# Sequence changes in a minibinder against an avian C-type lectin domain

The target was a C-type lectin domain-containing protein from Neognathae, possibly one domain of a longer chain: SNVTLLNPELLGGDPPFCCVPPSPGCPPCSKGWTYFGNSCYFYSKTESSWENAQSFCSLLGSKLLEVDSPEEKGHVRTMLQSSSWLGIKDEEVEGTWKRADGTILSRENSSWHRNEPNGGRQENCAVVREDGEWYDYPCTSKLSWVCEGHP

The starting design was a minibinder of 93 residues: NSPKQQKKDKKELIKALKILAAIFPDNAGMIYSIIRIVERMPYVTKQAARLLINFFEPLLKKVEAMKGHPKLKKAKEKALREILKILRFILAQ

Here is the predicted structure of the unmutated complex.
């Protein structure tokens, strides 16, 4: 089929920024972002609160890291240099952790460390440590973060 | 802020960011991602300025704690302080 007839976005003024799969002359991610599994990752070199980290990723057209597979867990584990914010948060109902899109995360689909989460109302934000395990921390803690975006 | 001042502030911020990227290769990728977003904005909003301050202030503290290479350290500090000065001016408007 003709791309013009099937996808109006390809008729827009801006060319596609990234190519997936990668091809000669079309790198999948902007400079400073790392490609893996159809995503681009930005690993911060500074520390901030969860809210500031989330807002920063949003400024860049991305979101805080969500680890959705064993392959992604393994990749992130090799890249992390320090404890980093995840894009899941304990909100209105204590013990109910939500992704950026509002979907509820079950414990079966998580990598919580033994006895985590354990912070109650004071530790409402999820953190991945270098071991790939998740912990809950006060959202005002100053930690590095990872932004995840599309190519 | 007038439209003329907003254009000037954005231009000066991008200039300072490019100087920082040139002397700070470990962070150049992050800085270029910021430059790209700022270039696309019609003007730098107060919200964006606050987010960028929250990013660059800790980076300045890390550079201030650097040991060795006093000439390079001072160049990084100067560039970061100029960025923060511009951002704080925008936020104060």
């Amino acid at each position: 089929s003709n791309v013009t007839l099937l996808n109006p976005e390809l008729l827009g003024g801006d060319p596609p920024f990234c190519c997936v799969p990668p091809s000669p002359g079309c790198p999948p991610c902007s400079k400073g972002w790392t490609y893996f599994g159809n995503s681009c990752y930005f690993y911060s070199k500074t520390e901030s609160s969860w809210e500031n980290a989330q807002s920063f990723c949003s400024l860049l057209g991305s979101k805080l890291l969500e680890v959705d597979s064993p392959e992604e867990k393994g990749h992130v584990r090799t890249m992390l240099q320090s404890s980093s914010w995840l894009g899941i948060k304990d909100e209105e109902v204590e013990g109910t952790w939500k992704r950026a899109d509002g979907t509820i995360l079950s414990r079966e689909n998580s990598s919580w460390h033994r006895n985590e989460p354990n912070g109650g109302r004071q530790e409402n934000c999820a953190v991945v440590r270098e071991d790939g395990e998740w912990y809950d921390y006060p959202c005002t803690s100053k930690l590095s973060w990872v932004c995840e975006g599309h190519p | 802020n007038s439209p003329k001042q907003q254009k000037k502030d954005k231009k000066e911020l991008i200039k300072a960011l490019k100087i920082l990227a040139a002397i700070f290769p470990d962070n150049a990728g992050m800085i270029y991602s910021i430059i790209r977003i700022v270039e696309r904005m019609p003007y730098v909003t107060k919200q964006a300025a606050r987010l960028l301050i929250n990013f660059f202030e800790p980076l300045l503290k890390k550079v201030e704690a650097m040991k060795g290479h006093p000439k390079l350290k001072k160049a990084k500090e100067k560039a970061l302080r100029e960025i923060l000065k511009i951002l704080r001016f925008i936020l104060a408007q």

The site on the target centred on a helix carrying Asn52, Ser55, Phe56, Leu59 and Leu60. Phe42 on a strand and Trp33 and Trp145 in loops extended this largely hydrophobic surface, and the loop residues Lys31, Lys45, Thr46 and Glu47 gave it a polar rim. The binder faced the site with its second and third helices. No structure or outcome here was measured: the complexes were predicted, and the effect of each change was read from the model's assessment of the interface. Each change was made on the best design up to that point, called the parent sequence, and compared with it.

Step 1. Leucine in place of Lys62, on the binder's third helix, left the ranking about the same. The lysine had formed a salt bridge with target Glu47 and a hydrogen bond to the backbone of target Lys45, whereas leucine only grazed Lys45. Elsewhere, binder Met30 gained contact with target Phe56, and binder Ile37 lost contact with target Leu59. The lysine's polar bonds were probably worth little, as is common at a rim where water competes for the same groups. The parent sequence was retained.

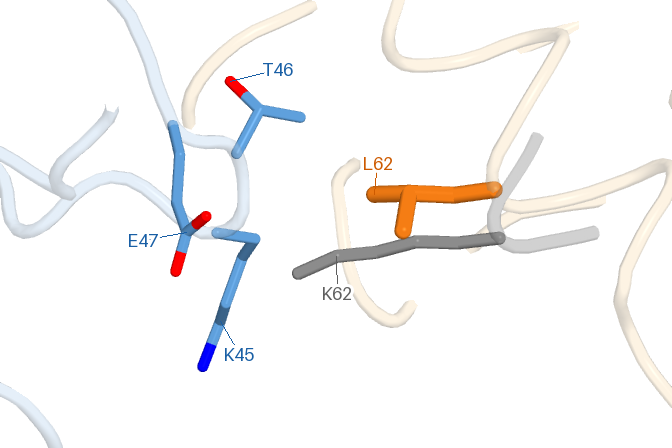
Leucine (orange) in place of binder Lys62 (gray), with target Lys45, Thr46 and Glu47 in blue. In every panel, a dashed line is a polar contact in that particular model; the description keeps to bonds found in a majority of the models.

Step 2. With proline in place of Leu52 in the third helix, the design was far less likely to bind, by the model. Leucine had rested against target Leu59. The variant could not be placed reliably on the target, so there were no new contacts to interpret. Proline lacks the amide hydrogen needed for helical hydrogen bonding, and it may have distorted the helix as well as removing a hydrophobic contact. Leu52 stayed.

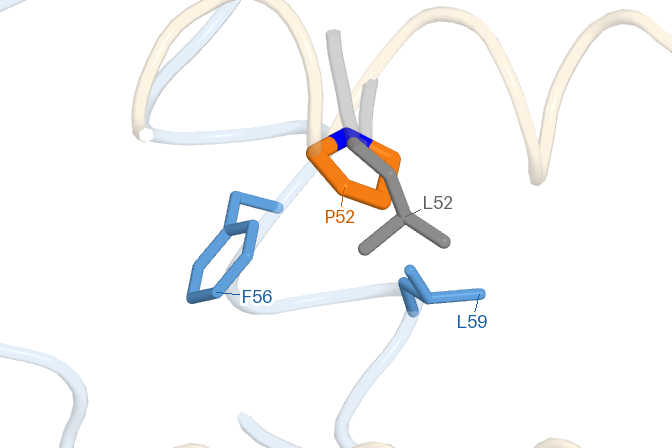
Proline in place of binder Leu52, with the variant laid onto the earlier design's pose beside target Phe56 and Leu59.

Step 3. Leucine in place of Tyr32, on the second helix, had an essentially neutral predicted effect. Both side chains lay against target Lys31. A lysine offers a stretch of hydrocarbon that can accommodate either a ring or an aliphatic group, which may explain why the tyrosine was dispensable. The change was not carried forward.

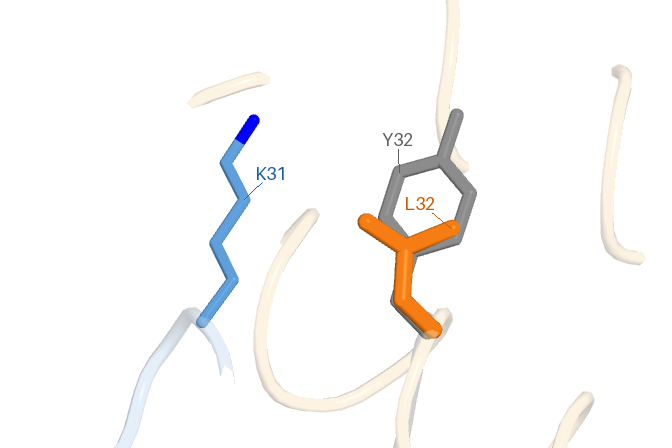
Leucine in place of binder Tyr32, next to target Lys31.

Step 4. Glutamine in place of Asn27, in the loop before the second helix, ranked about level with the parent sequence. Asparagine had only brushed target Lys45, and the longer amide did no more. Binder Met30 again reached target Phe56, with no evident benefit. Asn27 was kept.

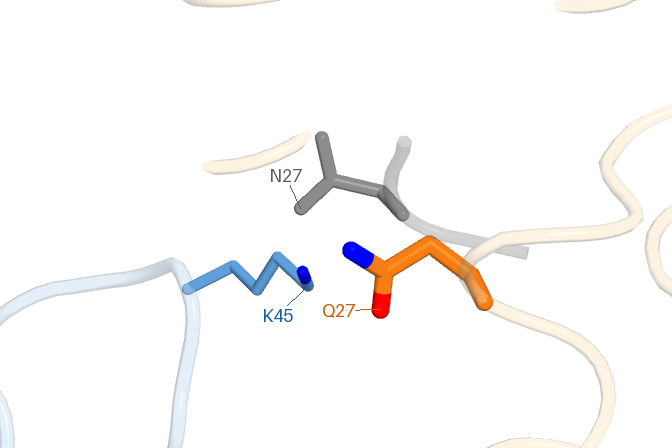
Glutamine in place of binder Asn27, near target Lys45.

Step 5. Tryptophan in place of Leu52 had a strongly negative predicted effect. Where leucine had sat against target Leu59, the model now gave no trustworthy arrangement of the two proteins. Tryptophan is hydrophobic and compatible with a helix, so helix breaking could not be the common explanation for this result and that of proline. More likely the position depended on the size and shape of leucine, which neither replacement supplied. The parent sequence stood.

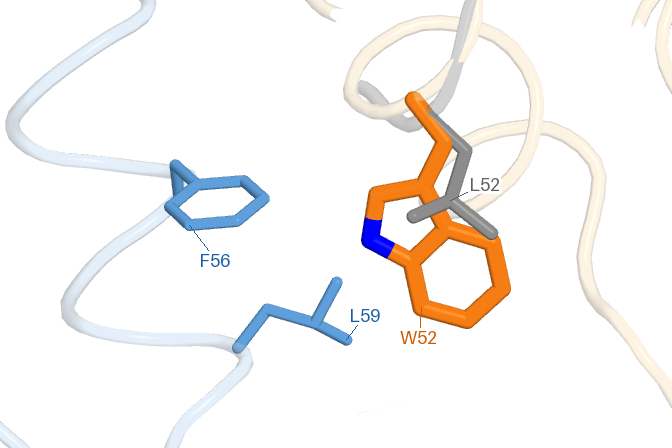
Tryptophan in place of binder Leu52, with the variant superposed on the earlier design's pose near target Phe56 and Leu59.

Step 6. Glutamate in place of the binder's loop residue Asp26 made no appreciable difference to the ranking. Each acid made only glancing contact with target Lys45. The extra methylene produced no salt bridge despite the positive charge nearby, and Asp26 remained.

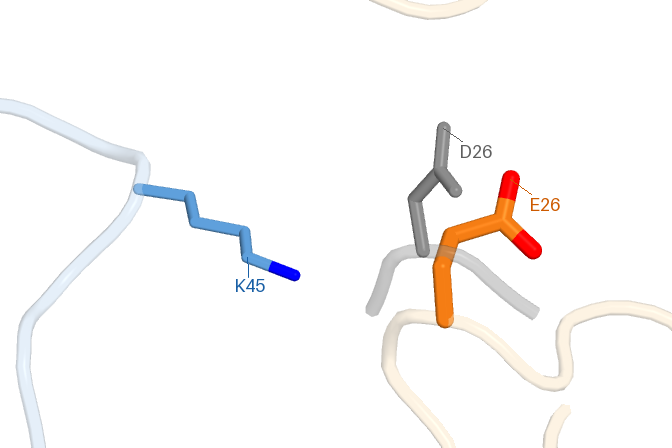
Glutamate in place of binder Asp26, shown with target Lys45.

Step 7. The design with tyrosine in place of Ile37, on the second helix, ranked worse. Isoleucine had spanned target Leu59 and Leu60, while tyrosine kept only Leu59. New contacts of binder Ser33 with target Leu60 and binder Met30 with target Phe56 did not compensate. A flat ring with a polar tip presumably fitted these neighbouring leucines less well than a compact aliphatic group did. The change was dropped.

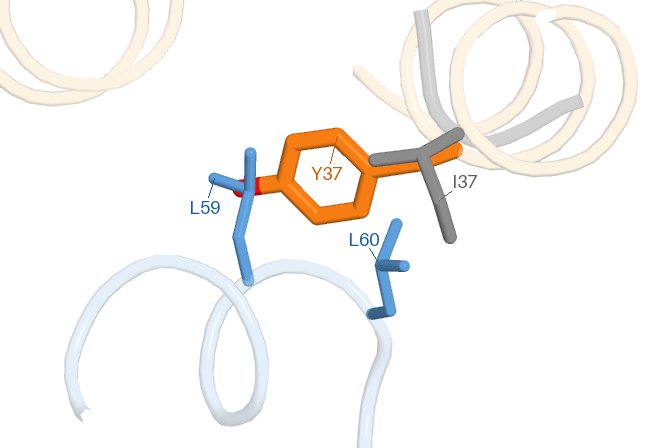
Tyrosine in place of binder Ile37, opposite target Leu59 and Leu60.

Step 8. With methionine in place of Lys62, the design was about as likely to bind as the parent sequence, by the model. The salt bridge to target Glu47 and the hydrogen bond to the Lys45 backbone gave way to faint contacts with target Lys45 and Thr46. Binder Met30 meanwhile settled against target Phe56 and Leu60. As with leucine, removing the charge seemed to cost little and a nonpolar side chain offered no net gain, so Lys62 stayed.

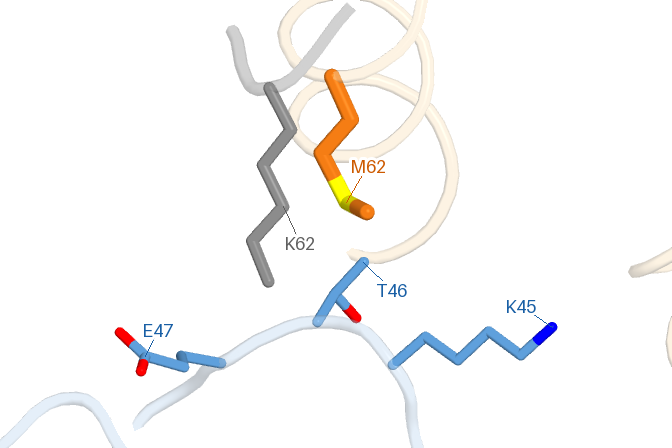
Methionine in place of binder Lys62, alongside target Lys45, Thr46 and Glu47.

Step 9. For glycine in place of Pro58, in the third helix, the predicted effect was positive. Proline had pressed against target Thr46, which glycine scarcely reached, but contacts appeared elsewhere. Binder Asp26 made a backbone hydrogen bond with target Lys45, binder Lys62 lay against that same residue, and binder Met30 met target Phe56. Glycine is not usually favorable in a helix, so the benefit probably came from removing proline's constraint on the backbone and letting the binder seat itself differently. This variant became the parent sequence.

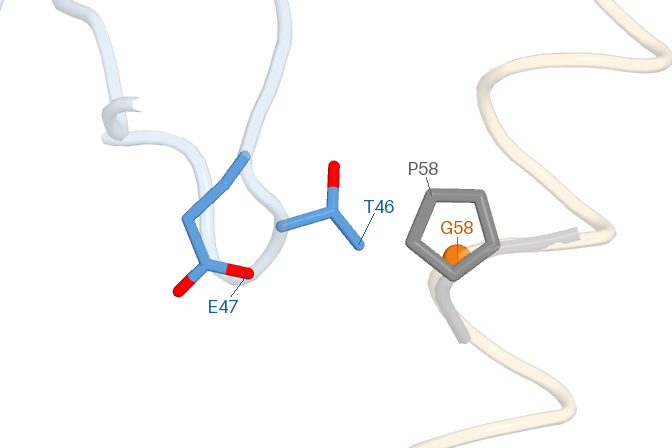
Glycine in place of binder Pro58, near target Thr46 and Glu47.

Step 10. Isoleucine in place of Leu51, also in the third helix, made the design more likely to bind, by the model. Leucine had covered target Ser55 and Leu59, and isoleucine kept both while adding Phe56. Binder Asn54 packed against target Asn52 and regained a hydrogen bond to it that had been present in the starting design, although binder Met30 lost its contact with target Phe56. Since the two side chains are isomers, shape was the likely cause: branching nearer the backbone may have suited this face of the target helix. Ile51 was carried forward with Gly58.

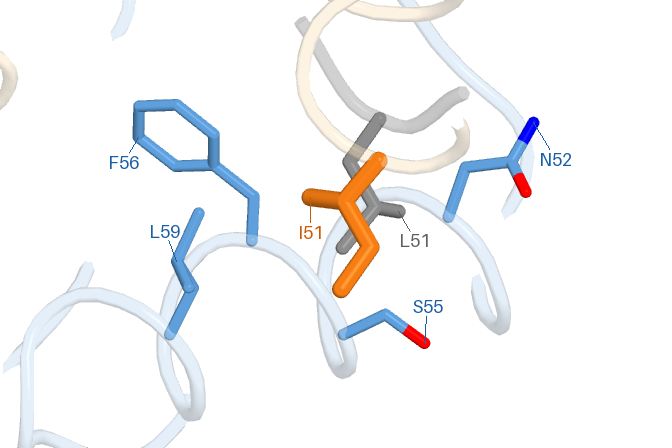
Isoleucine in place of binder Leu51, facing target Asn52, Ser55, Phe56 and Leu59.

Step 11. Isoleucine in place of Met30, on the second helix, ranked better than the parent sequence. Methionine had engaged only target Phe42, whereas isoleucine nestled among Trp33, Phe42 and Phe56. The methionine's contact with Phe56 had come and gone in earlier steps, and a stiffer, branched side chain plausibly filled this aromatic patch more snugly. Ile30 joined Ile51 and Gly58 in the parent sequence.

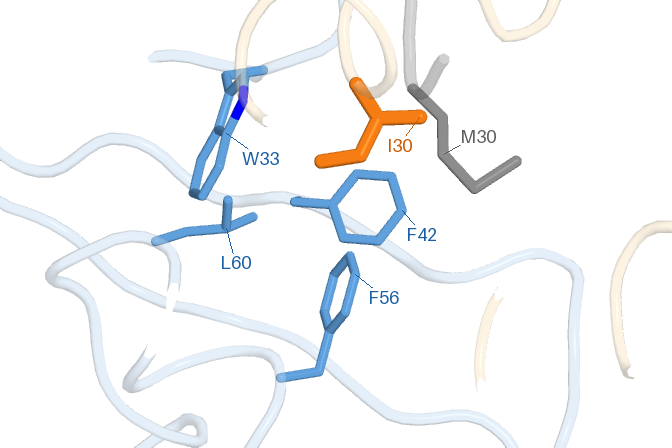
Isoleucine in place of binder Met30, with target Trp33, Phe42, Phe56 and Leu60.

Step 12. Glutamine in place of Lys62 left the prediction practically unchanged. In this parent sequence the lysine simply leaned on target Thr46, and glutamine exchanged that contact for a hydrogen bond to the backbone of target Lys45. Together with the leucine and methionine results, this suggested that neither making nor losing that bond mattered much. The change was not adopted.

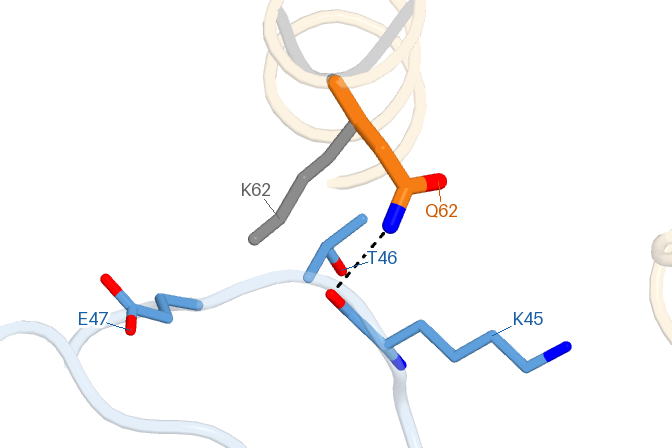
Glutamine in place of binder Lys62, beside target Lys45, Thr46 and Glu47.

Step 13. The predicted effect of leucine in place of Ile37 was neutral. Leucine bridged target Leu59 and Leu60 just as isoleucine had. Set against the tyrosine result, this implied that the position favored a medium-sized aliphatic side chain, with the location of the branch mattering less than at binder position 51. Ile37 was retained.

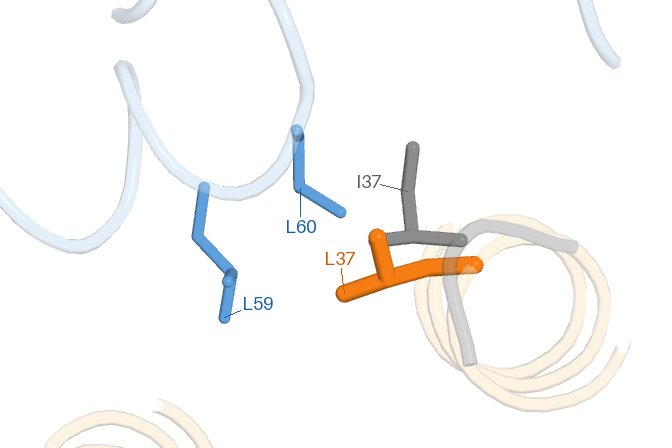
Leucine in place of binder Ile37, with target Leu59 and Leu60.

Step 14. Tyrosine in place of Phe55, on the third helix, ranked on a par with the parent sequence. Either ring lay against target Phe56 and Trp145. The added hydroxyl was tolerated but made no new bond to the target, so the shared aromatic ring was probably what counted. Phe55 stayed.

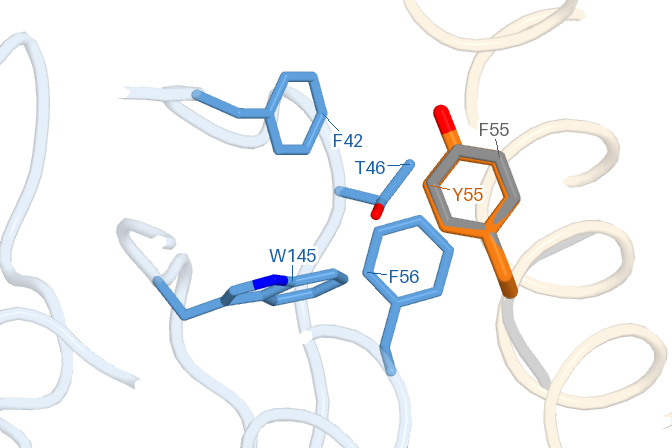
Tyrosine in place of binder Phe55, with the old binder laid onto the new pose among target Phe42, Thr46, Phe56 and Trp145.

Step 15. Valine in place of Ile30 left the design about equally likely to bind, by the model. The shorter side chain lost contact with target Trp33 but held on to Phe42 and Phe56. Reaching Trp33 was therefore unlikely to be the main reason isoleucine had outranked methionine. A compact, beta-branched group against the phenylalanines would account for both results. The parent sequence kept Ile30.

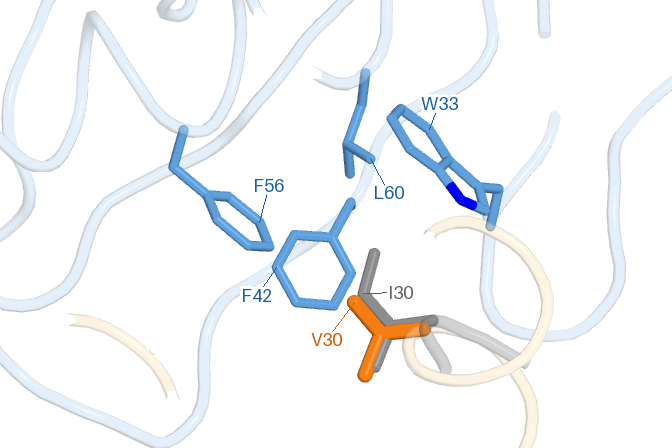
Valine in place of binder Ile30, shown with target Trp33, Phe42, Phe56 and Leu60.

The best design overall was the one from step 11, with isoleucine in place of Met30, isoleucine in place of Leu51 and glycine in place of Pro58. It ranked far better than the starting design, and its interface was predicted with confidence.

Its sequence was: NSPKQQKKDKKELIKALKILAAIFPDNAGIIYSIIRIVERMPYVTKQAARILINFFEGLLKKVEAMKGHPKLKKAKEKALREILKILRFILAQ

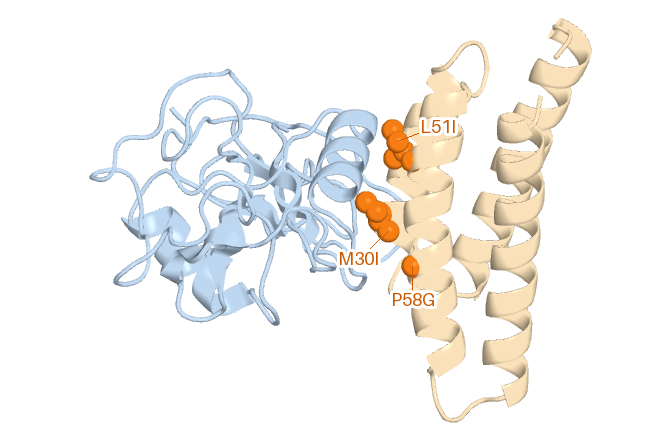
The whole final complex, with the target in pale blue, the binder in pale orange and the side chains that differ from the start as orange spheres.

Taken together, the predictions favored a binder that covered the target's hydrophobic patch with closely fitting side chains. On the second helix, that meant isoleucine or valine at position 30 against target Phe42 and Phe56, and isoleucine or leucine at 37 across target Leu59 and Leu60. On the third, it meant isoleucine at 51 against target Ser55, Phe56 and Leu59, and leucine at 52 against Leu59, while phenylalanine and tyrosine served equally at 55 against target Phe56 and Trp145. Binder Ile34 and Leu59 added packing on target Phe56 and Thr46, respectively, and binder Ser33 and Asn54 hydrogen-bonded to target Trp33 and Asn52, although these positions were never varied.

The rim appeared less demanding, since none of the changes at binder positions 26, 27, 32 and 62 shifted the ranking appreciably. The residues to avoid, by the model, were proline or tryptophan at 52 above all, tyrosine at 37, and proline at 58, where glycine ranked better despite making less direct contact with the target.